# Reading an antibody interface on MMS2

The starting design is an antibody Fv that sits against the N-terminal helix and nearby loops of the ubiquitin-conjugating enzyme variant MMS2. Every structure here is modeled, and every binding effect is a prediction rather than a measurement.

Target sequence: MSKVPRNFRLLEELEKGEKGFGPESCSYGLADSDDITMTKWNGTILGPPHSNHENRIYSLSIDCGPNYPDSPPKVTFISKINLPCVNPTTGEVQTDFHTLRDWKRAYTMETLLLDLRKEMATPANKKLRQPKEGETF

Starting design: VH: EVQLVQSGAEVKKPGESLKISCKGSGYTFTKYAIAWVRQMPGKGLEWMGMIVISELYARYSPSFQGQVTISADKSITTAYLQWSSLKASDTAMYYCARRRLAGSRIEDYWGQGTLVTVSS VL: DIVMTQTPLSSPVTLGQPASISCRSSQSLLVRNGDTFLSWLQQRPGQPPRLLIYKVSNRYSGVPDRFSGSGAGTDFTLKISRVEAEDVGVYYCMQSSTLLDTFGGGTKVEIK

Structure prediction before any mutation:
């Protein structure tokens, strides 16, 4: 079964993220441009309109382990956020978040960031009181 | 010391097959790609494609897709470029180069080249 | 499929004088993280290419400081401040901003 392997898939995602895609509400890139393992990534999410997250820019750390993309990445918010799928002490996105729980090889870092942004805008979450802007975990 | 040592010059006829080699040493072979570059007589450099060694997965320039096969053998730290049926227009110098995957994305070490001559 | 165009095709220079080589890309080589993946290679007569400059202006290990690179976006320049006899050869720009590297057509530097 010939599938695009981890490193090539990460190179494709790197190229796509560097060219930009869709609405500019999310972005990602290598944390260290010299990281030949392509394990550590940075992500950003612009808080959705009509929510208490609006106009905030959230920074995230994304860890693509050796089994990516067969296994999901580990994702941690750096910017403080009050969101049920995010551990309030560590900033880690919980593994039962639907994108991580139901992870498929076809999912990407873009999929993950867009799904997290959608989660901020749900009726249950859009009015949650948020920490002071600029605080970090 | 990083070295890429290529196989010797080849004189071939149209229609024959050929496989040339590039042996890497002095570095961890599986952490890089090997790129292949063609230089036709009196002409410039043409990037043909690369193979990501850790995964033995090749990406080709559109001009060379289906024209050549790029492969490697991790156990002997060797990459290959091969033709199933050579043409006179394949006459050229062929270089291999170590290519970084991320970071600076450069071909930082080059082989000495393999001259391939295809004539009837 | 990023096309790289070099000028001039040939640059005859007097020893000790500067040389300047231009490279233009068909689209911007700047990526969103701020990097620009433009490199310069030197190929001396009868030799394989060697890397001189990467990411526009960074000299590779062992490259003399008379070589400098500059530029942004789509327009790039390699300068040799004082040409020496050993600098004779063909110079290529190369982009690696995508998974399909491409070279410029080359510029021959020769002593007149």
């Amino acid at each position: 079964m010939s599938k695009v392997p981890r490193n090539f898939r990460l190179l494709e995602e790197l190229e796509k993220g560097e060219k930009g895609f869709g609405p500019e509400s999310c972005s990602y890139g290598l944390a260290d441009s010299d990281d030949i393992t392509m394990t550590k990534w940075n992500g950003t999410i612009l808080g959705p309109p009509h929510s208490n997250h609006e106009n905030r820019i959230y920074s995230l750390s994304i860890d693509c382990g050796p089994n990516y993309p067969d296994s999901p990445p580990k994702v941690t918010f750096i910017s403080k956020i009050n969101l049920p799928c995010v551990n309030p002490t560590t900033g880690e996105v919980q593994t039962d978040f639907h994108t991580l729980r139901d992870w498929k090889r076809a999912y990407t870092m873009e999929t993950l960031l867009l799904d997290l942004r959608k989660e901020m805008a749900t009726p249950a979450n859009k009015k949650l009181r948020q920490p002071k802007e600029g605080e970090t975990f | 010391e990083v070295q890429l040592v290529q196989s010797g010059a080849e004189v071939k006829k149209p229609g024959e097959s050929l496989k040339i080699s590039c042996k890497g040493s002095g570095y961890t072979f599986t952490k890089y790609a090997i790129a292949w570059v063609r230089q036709m007589p009196g002409k410039g450099l043409e990037w043909m494609g690369m193979i990501v060694i850790s995964e033995l997965y090749a990406r080709y320039s559109p001009s060379f897709q289906g024209q050549v096969t790029i492969s490697a053998d991790k156990s002997i730290t060797t990459a290959y470029l091969q033709w199933s049926s050579l043409k006179a227009s394949d006459t050229a110098m062929y270089y291999c180069a170590r290519r970084r995957l991320a970071g600076s994305r450069i071909e930082d070490y080059w082989g000495q080249g393999t001259l391939v001559t295809v004539s009837s | 499929d990023i096309v790289m165009t070099q000028t001039p095709l040939s640059s005859p220079v007097t020893l000790g004088q500067p040389a300047s080589i231009s490279c233009r890309s068909s689209q911007s080589l700047l990526v969103r993280n701020g990097d620009t993946f433009l490199s310069w290679l030197q190929q001396r007569p009868g030799q394989p290419p060697r890397l001189l400059i990467y990411k526009v202006s960074n000299r590779y290990s062992g490259v003399p400081d008379r070589f400098s690179g500059s530029g942004a976006g789509t327009d790039f320049t390699l300068k040799i401040s004082r040409v020496e006899a050993e600098d004779v050869g063909v110079y290529y720009c190369m982009q690696s901003s995508t998974l399909l590297d491409t070279f410029g057509g080359g510029t021959k530097v020769e002593i007149k």

Numbering is sequential along each chain. Residues marked VH or VL belong to the binder.

CDR-H2 covers the start of the helix. VH Val52, Tyr57 and Arg59 surround target Phe8, with help from VL Leu99, while VH Ser54 and Glu55 supply hydrogen bonds. Farther along, VH Arg105 and CDR-L1 meet target Glu18. To one side, CDR-H1 and CDR-H3 reach the target loop running from Ser33 to Met38.

Each mutant is built on and compared with the baseline, meaning the best design so far.

## The helix face and its flanks

Problem: Suppose we introduce isoleucine in place of VH Tyr57 and tyrosine in place of VL Val31. What happens to binding?

Solution: Predicted binding decreases. VH Tyr57 lies against target Val4, Pro5 and Phe8, and VL Val31 touches target Glu18. The mutant cannot be placed reliably, and the cause could be the lost VH ring, the added VL bulk or both.

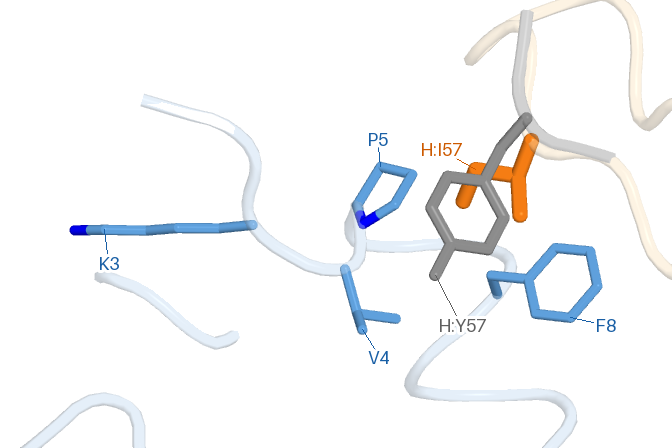
Isoleucine (orange) in place of VH Tyr57 (gray), overlaid on the baseline pose beside target Val4, Pro5 and Phe8 (blue). Here and below, any dashes link polar atoms that lie close in one sampled model; the text goes by what most predictions agree on, which may be fewer bonds.

Problem: How does a mutant with phenylalanine in place of VH Tyr57 bind compared with the baseline?

Solution: It is predicted to bind more weakly. Phenylalanine keeps the ring and drops only the hydroxyl, yet no dependable pose emerges. The tyrosine shows no hydrogen bond to the target, so its contacts leave this loss unexplained.

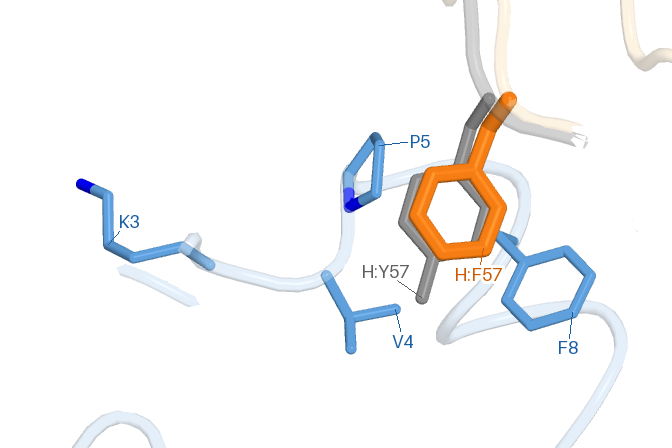
Phenylalanine in place of VH Tyr57, near target Val4, Pro5 and Phe8.

Problem: Does a mutant with methionine in place of VH Lys31 and aspartate in place of VH Arg105 outperform the baseline?

Solution: No, it is expected to underperform. The lysine touches target Ile36, while the arginine rests on target Leu14 and forms a salt bridge with Glu18. Aspartate could repel that glutamate, but the mutant's placement is uncertain and neither mutation is tested alone.

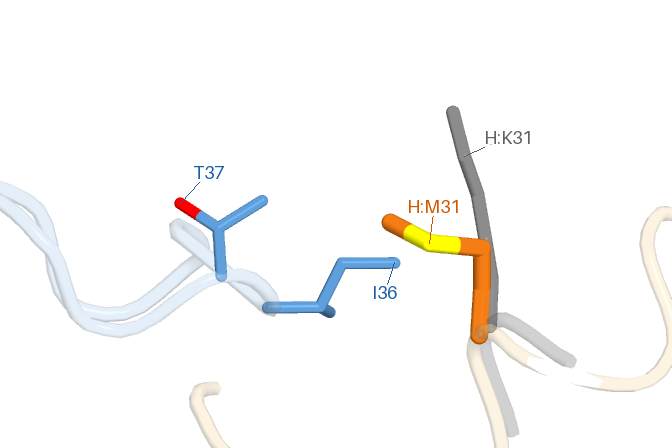
Methionine in place of VH Lys31, near target Ile36 and Thr37.

Problem: Would alanine in place of VH Ser54, with isoleucine in place of VL Val31, hurt the binder's grip?

Solution: Yes, modeled binding weakens. Alanine lacks the hydroxyl of the serine that hydrogen-bonds to target Asn7, and isoleucine adds bulk beside target Glu18. Either could matter, and there is no trustworthy structure to consult.

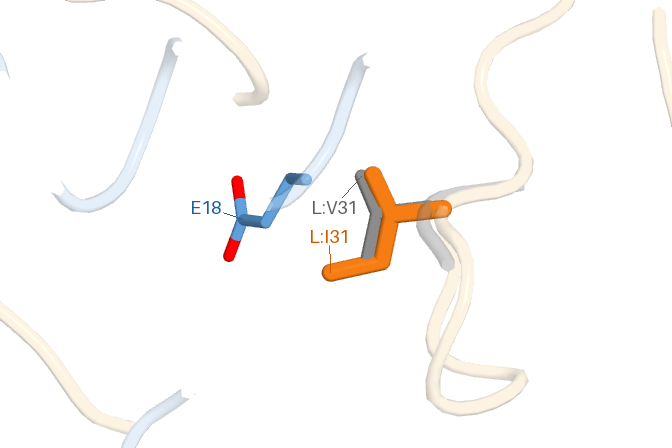
Isoleucine in place of VL Val31, beside target Glu18.

Problem: What happens to binding with glutamine in place of VH Ser54 and tyrosine in place of VH Glu55?

Solution: Computed binding falls. VH Glu55 hydrogen-bonds to the backbone of target Arg6, Asn7 and Phe8. A carboxylate suits the exposed amide groups at the start of a helix, and tyrosine probably cannot cap them as well. However, the serine's bond to target Asn7 is also at stake, and the new contacts are unresolved.

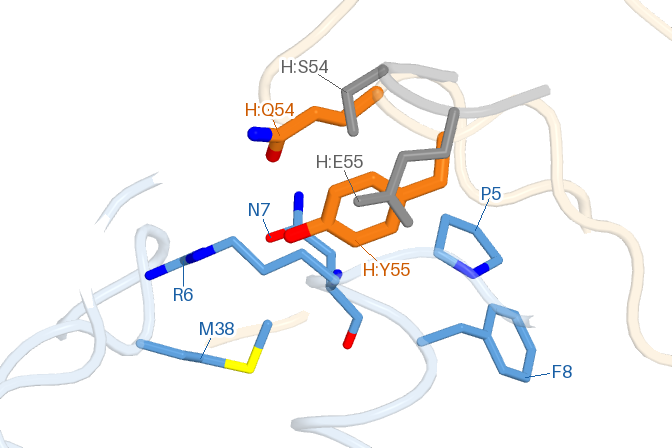
Glutamine in place of VH Ser54 and tyrosine in place of VH Glu55, overlaid on the baseline pose near target Arg6, Asn7 and Phe8.

## Around target Glu18 and the Ser33 loop

Problem: How does aspartate in place of VL Asn33 compare with the baseline?

Solution: The prediction is weaker binding. The asparagine only grazes target Glu18, and the mutant has no clear docking position. A plausible reading is that a negative charge is unwelcome so near a glutamate.

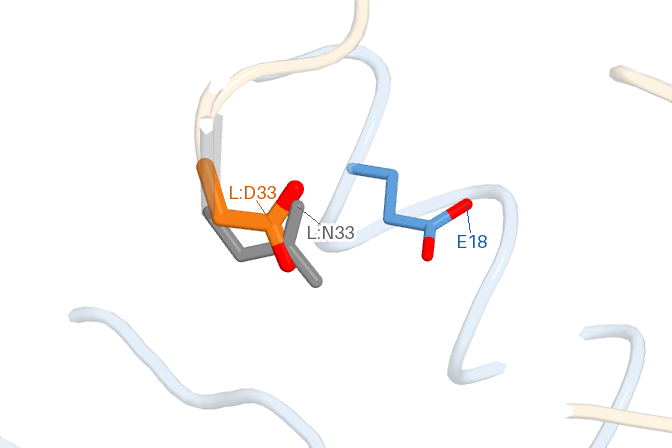
Aspartate in place of VL Asn33, beside target Glu18.

Problem: Does arginine in place of VH Gly103 beat the baseline?

Solution: No, the two are predicted to perform alike, so glycine stays. Glycine shares a backbone-to-backbone hydrogen bond with target Ser33, whereas arginine leans against that residue. One contact may roughly pay for the other.

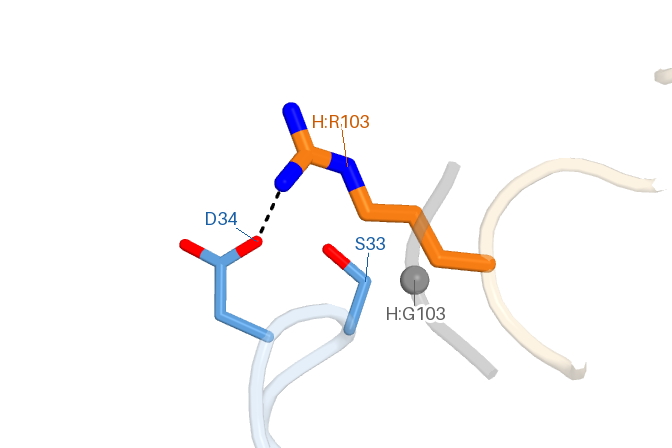
Arginine in place of VH Gly103, near target Ser33 and Asp34.

Problem: Would glutamine in place of VL Asp35 loosen the binder's hold?

Solution: Yes, it is expected to weaken binding. The aspartate merely brushes target Ser33, and the longer, neutral glutamine yields no convincing complex. So faint a contact does not explain the result.

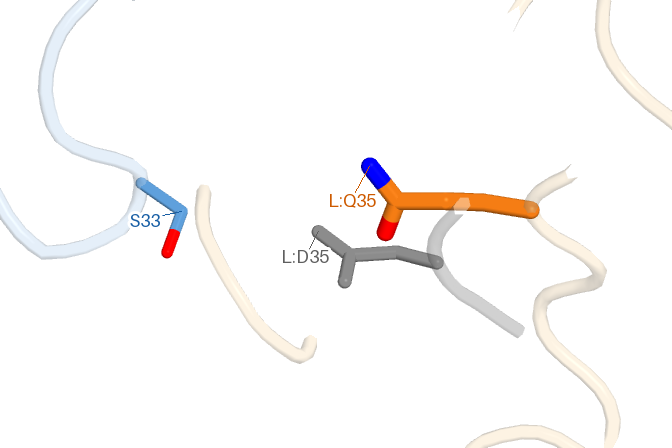
Glutamine in place of VL Asp35, near target Ser33.

Problem: Suppose we put glycine in place of VL Arg32. What happens to binding?

Solution: Predicted binding drops. The arginine makes a backbone hydrogen bond with target Glu18, lies against Glu18 and Gly20, and pairs with the charge of Glu24. Glycine gives up the side chain and may make the loop floppier, though the resulting arrangement is uncertain.

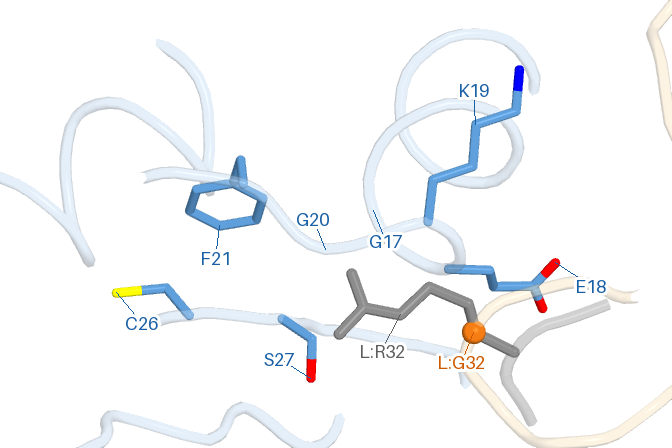
Glycine in place of VL Arg32, near target Glu18, Gly20 and Cys26.

Problem: How does a mutant with asparagine in place of VH Lys31 bind relative to the baseline?

Solution: It is predicted to bind more tightly and becomes the new baseline. Both side chains touch target Ile36, so the contacts do not account for the gain. A shorter side chain without a positive charge may simply sit more comfortably there.

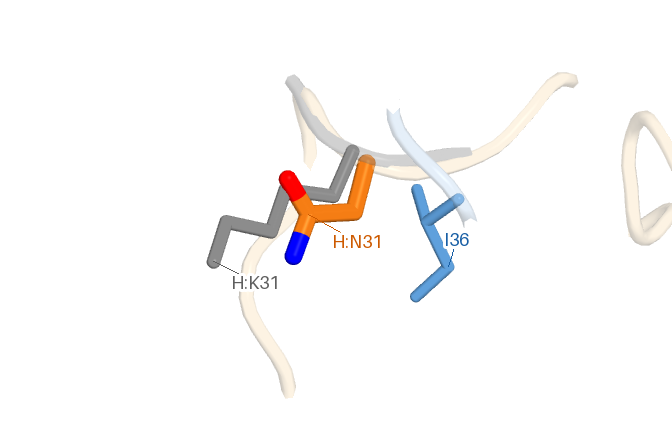
Asparagine in place of VH Lys31, beside target Ile36.

## Target Glu12 and Glu24

Problem: Does tyrosine in place of VH Arg59 outperform this baseline?

Solution: No, it is predicted to underperform by a wide margin. The arginine both flanks target Phe8 and forms a salt bridge with target Glu12. Tyrosine offers a ring but no charge, which suggests that the ion pair matters, although no reliable pose confirms this.

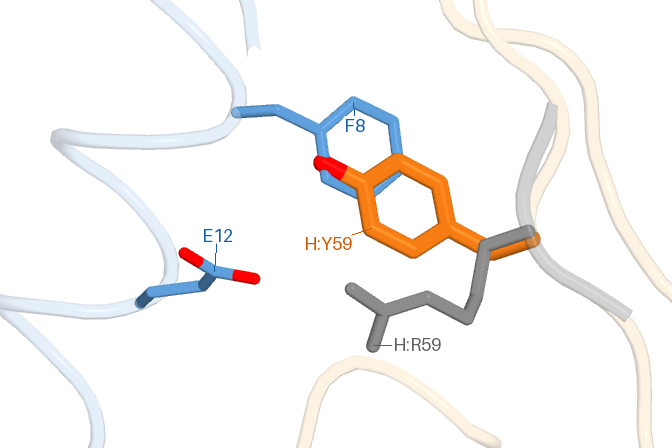
Tyrosine in place of VH Arg59, overlaid on the baseline pose near target Phe8 and Glu12.

Problem: Would glutamate in place of VL Arg32 hurt the grip?

Solution: Yes, modeled binding weakens sharply. In this baseline the arginine runs along target Glu18, Lys19 and Gly20 and still pairs with Glu24. The mutant's position is unresolved, but reversing the charge probably turns attraction into repulsion.

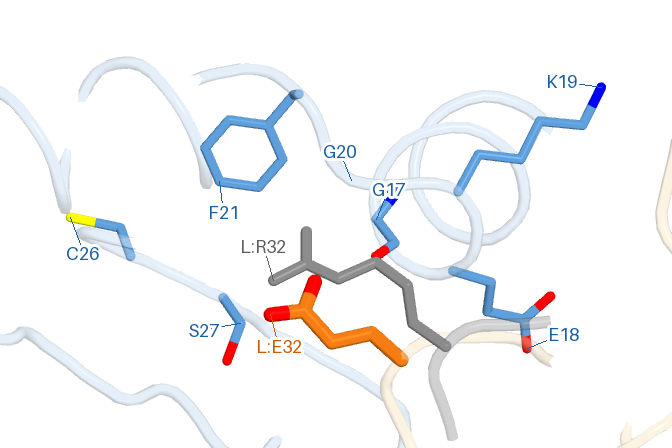
Glutamate in place of VL Arg32, near target Glu18, Lys19 and Gly20.

## The nonpolar surface around target Phe8 and Met38

Problem: What happens with leucine in place of VH Val52 and threonine in place of VL Val31?

Solution: Predicted binding increases, and both mutations join the baseline. VH Val52 touches only target Phe8, while the longer leucine also reaches Asn7 and Leu11. Threonine keeps the contact with target Glu18 and adds a hydroxyl within a valine-like shape. Broader packing is an appealing explanation, but neither mutation can be credited separately.

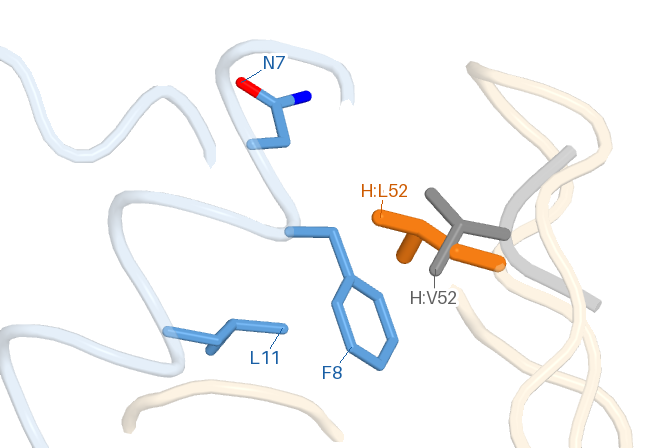
Leucine in place of VH Val52, near target Asn7, Phe8 and Leu11.

Problem: How does leucine in place of VH Ala102 compare with the baseline?

Solution: It binds more tightly in the model and is carried forward. Alanine reaches target Met38, while leucine spans both Met38 and Leu30. The backbone hydrogen bond between VH Gly103 and target Ser33 disappears, so the added hydrophobic contact seems to outweigh that loss.

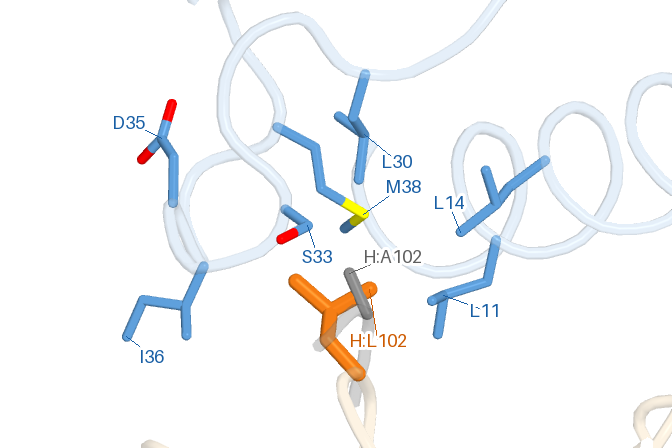
Leucine in place of VH Ala102, near target Leu30, Ser33 and Met38.

Problem: Does tyrosine in place of VH Leu52 outperform the baseline?

Solution: No, it is predicted to underperform, so leucine stays. Tyrosine retains leucine's current contacts with target Asn7 and Phe8 and even adds a hydrogen bond to Asn7. The contacts alone do not explain the decline; perhaps the ring is too bulky for this spot.

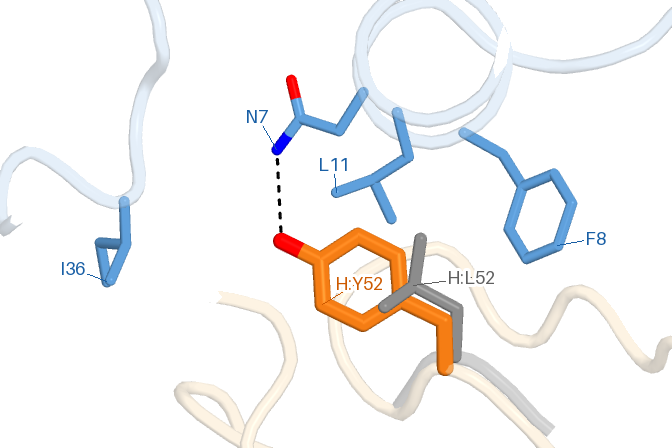
Tyrosine in place of VH Leu52, near target Asn7, Phe8 and Leu11.

Problem: Would aspartate in place of VH Asn31 hurt the grip?

Solution: No, binding is expected to hold steady, and asparagine stays. These similarly shaped residues both rest against target Ile36. Together with the lysine comparison, this suggests that a compact polar side chain works here, whether neutral or acidic.

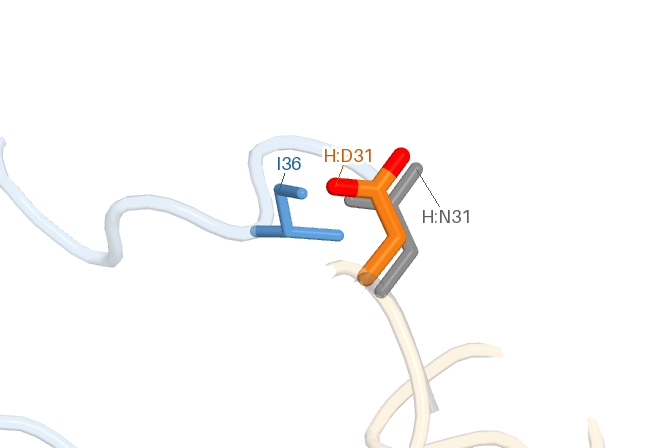
Aspartate in place of VH Asn31, beside target Ile36.

Problem: Suppose we introduce arginine in place of VH Tyr57. What happens to binding?

Solution: Predicted binding falls steeply, and the binder adopts a different pose. Whereas tyrosine covers target Val4, Pro5 and Phe8, arginine hydrogen-bonds to target His50 and forms a salt bridge with target Glu54. Those contacts belong to another arrangement altogether, and the original nonpolar patch probably accommodates a charge poorly.

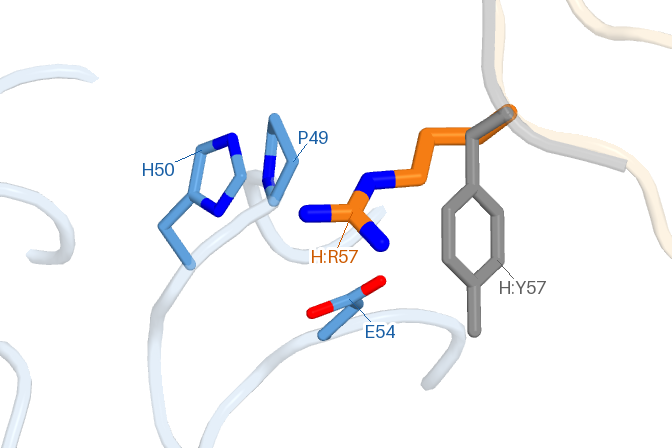
Arginine in place of VH Tyr57, with the baseline binder overlaid on the new pose near target Pro49, His50 and Glu54.

## The whole interface

The best design in the series carries VH Asn31, Leu52 and Leu102 together with VL Thr31. It is predicted to bind far better than the starting design, and its interface is modeled with confidence.

Final design: VH: EVQLVQSGAEVKKPGESLKISCKGSGYTFTNYAIAWVRQMPGKGLEWMGMILISELYARYSPSFQGQVTISADKSITTAYLQWSSLKASDTAMYYCARRRLLGSRIEDYWGQGTLVTVSS VL: DIVMTQTPLSSPVTLGQPASISCRSSQSLLTRNGDTFLSWLQQRPGQPPRLLIYKVSNRYSGVPDRFSGSGAGTDFTLKISRVEAEDVGVYYCMQSSTLLDTFGGGTKVEIK

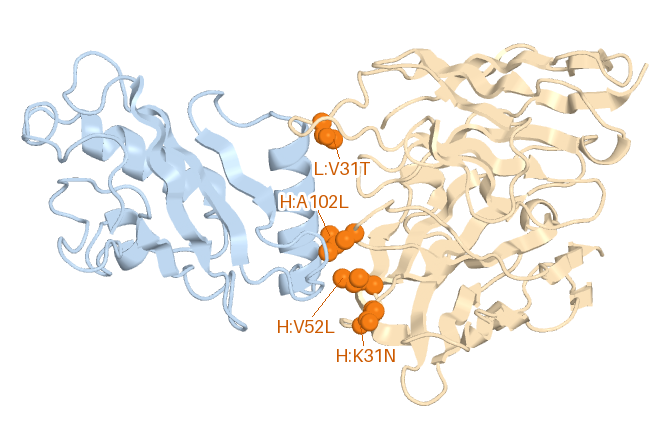
The final complex, with MMS2 in pale blue, the binder in pale orange and the side chains that differ from the start as orange spheres.

The predictions favor a snug enclosure around target Phe8, built from VH Leu52, Tyr57 and Arg59 and VL Leu99. VH position 57 prefers tyrosine even to phenylalanine, and VH position 52 prefers leucine to tyrosine. Next door, VH Ser54 hydrogen-bonds to target Asn7 and VH Glu55 caps the helix, though their individual importance is untested.

Along the target's acidic residues, the predictions favor arginine at VH position 59 and VL position 32, and the best design also keeps VH Arg105 paired with target Glu18. In that design VL Arg32 hydrogen-bonds to the backbone of target Cys26 instead of pairing with Glu24, so its reach may count alongside its charge. Toward the neighboring loop, the preferred residues are leucine at VH position 102, against target Leu30 and Met38, and asparagine or aspartate at VH position 31, against target Ile36.

The models argue against placing acidic residues near target Glu18 and Glu24, stripping away the interface arginines, or replacing VH Tyr57. Even lightly engaged residues such as VL Asn33 and Asp35 deserve care, and an extra hydrogen bond is no guarantee of tighter predicted binding.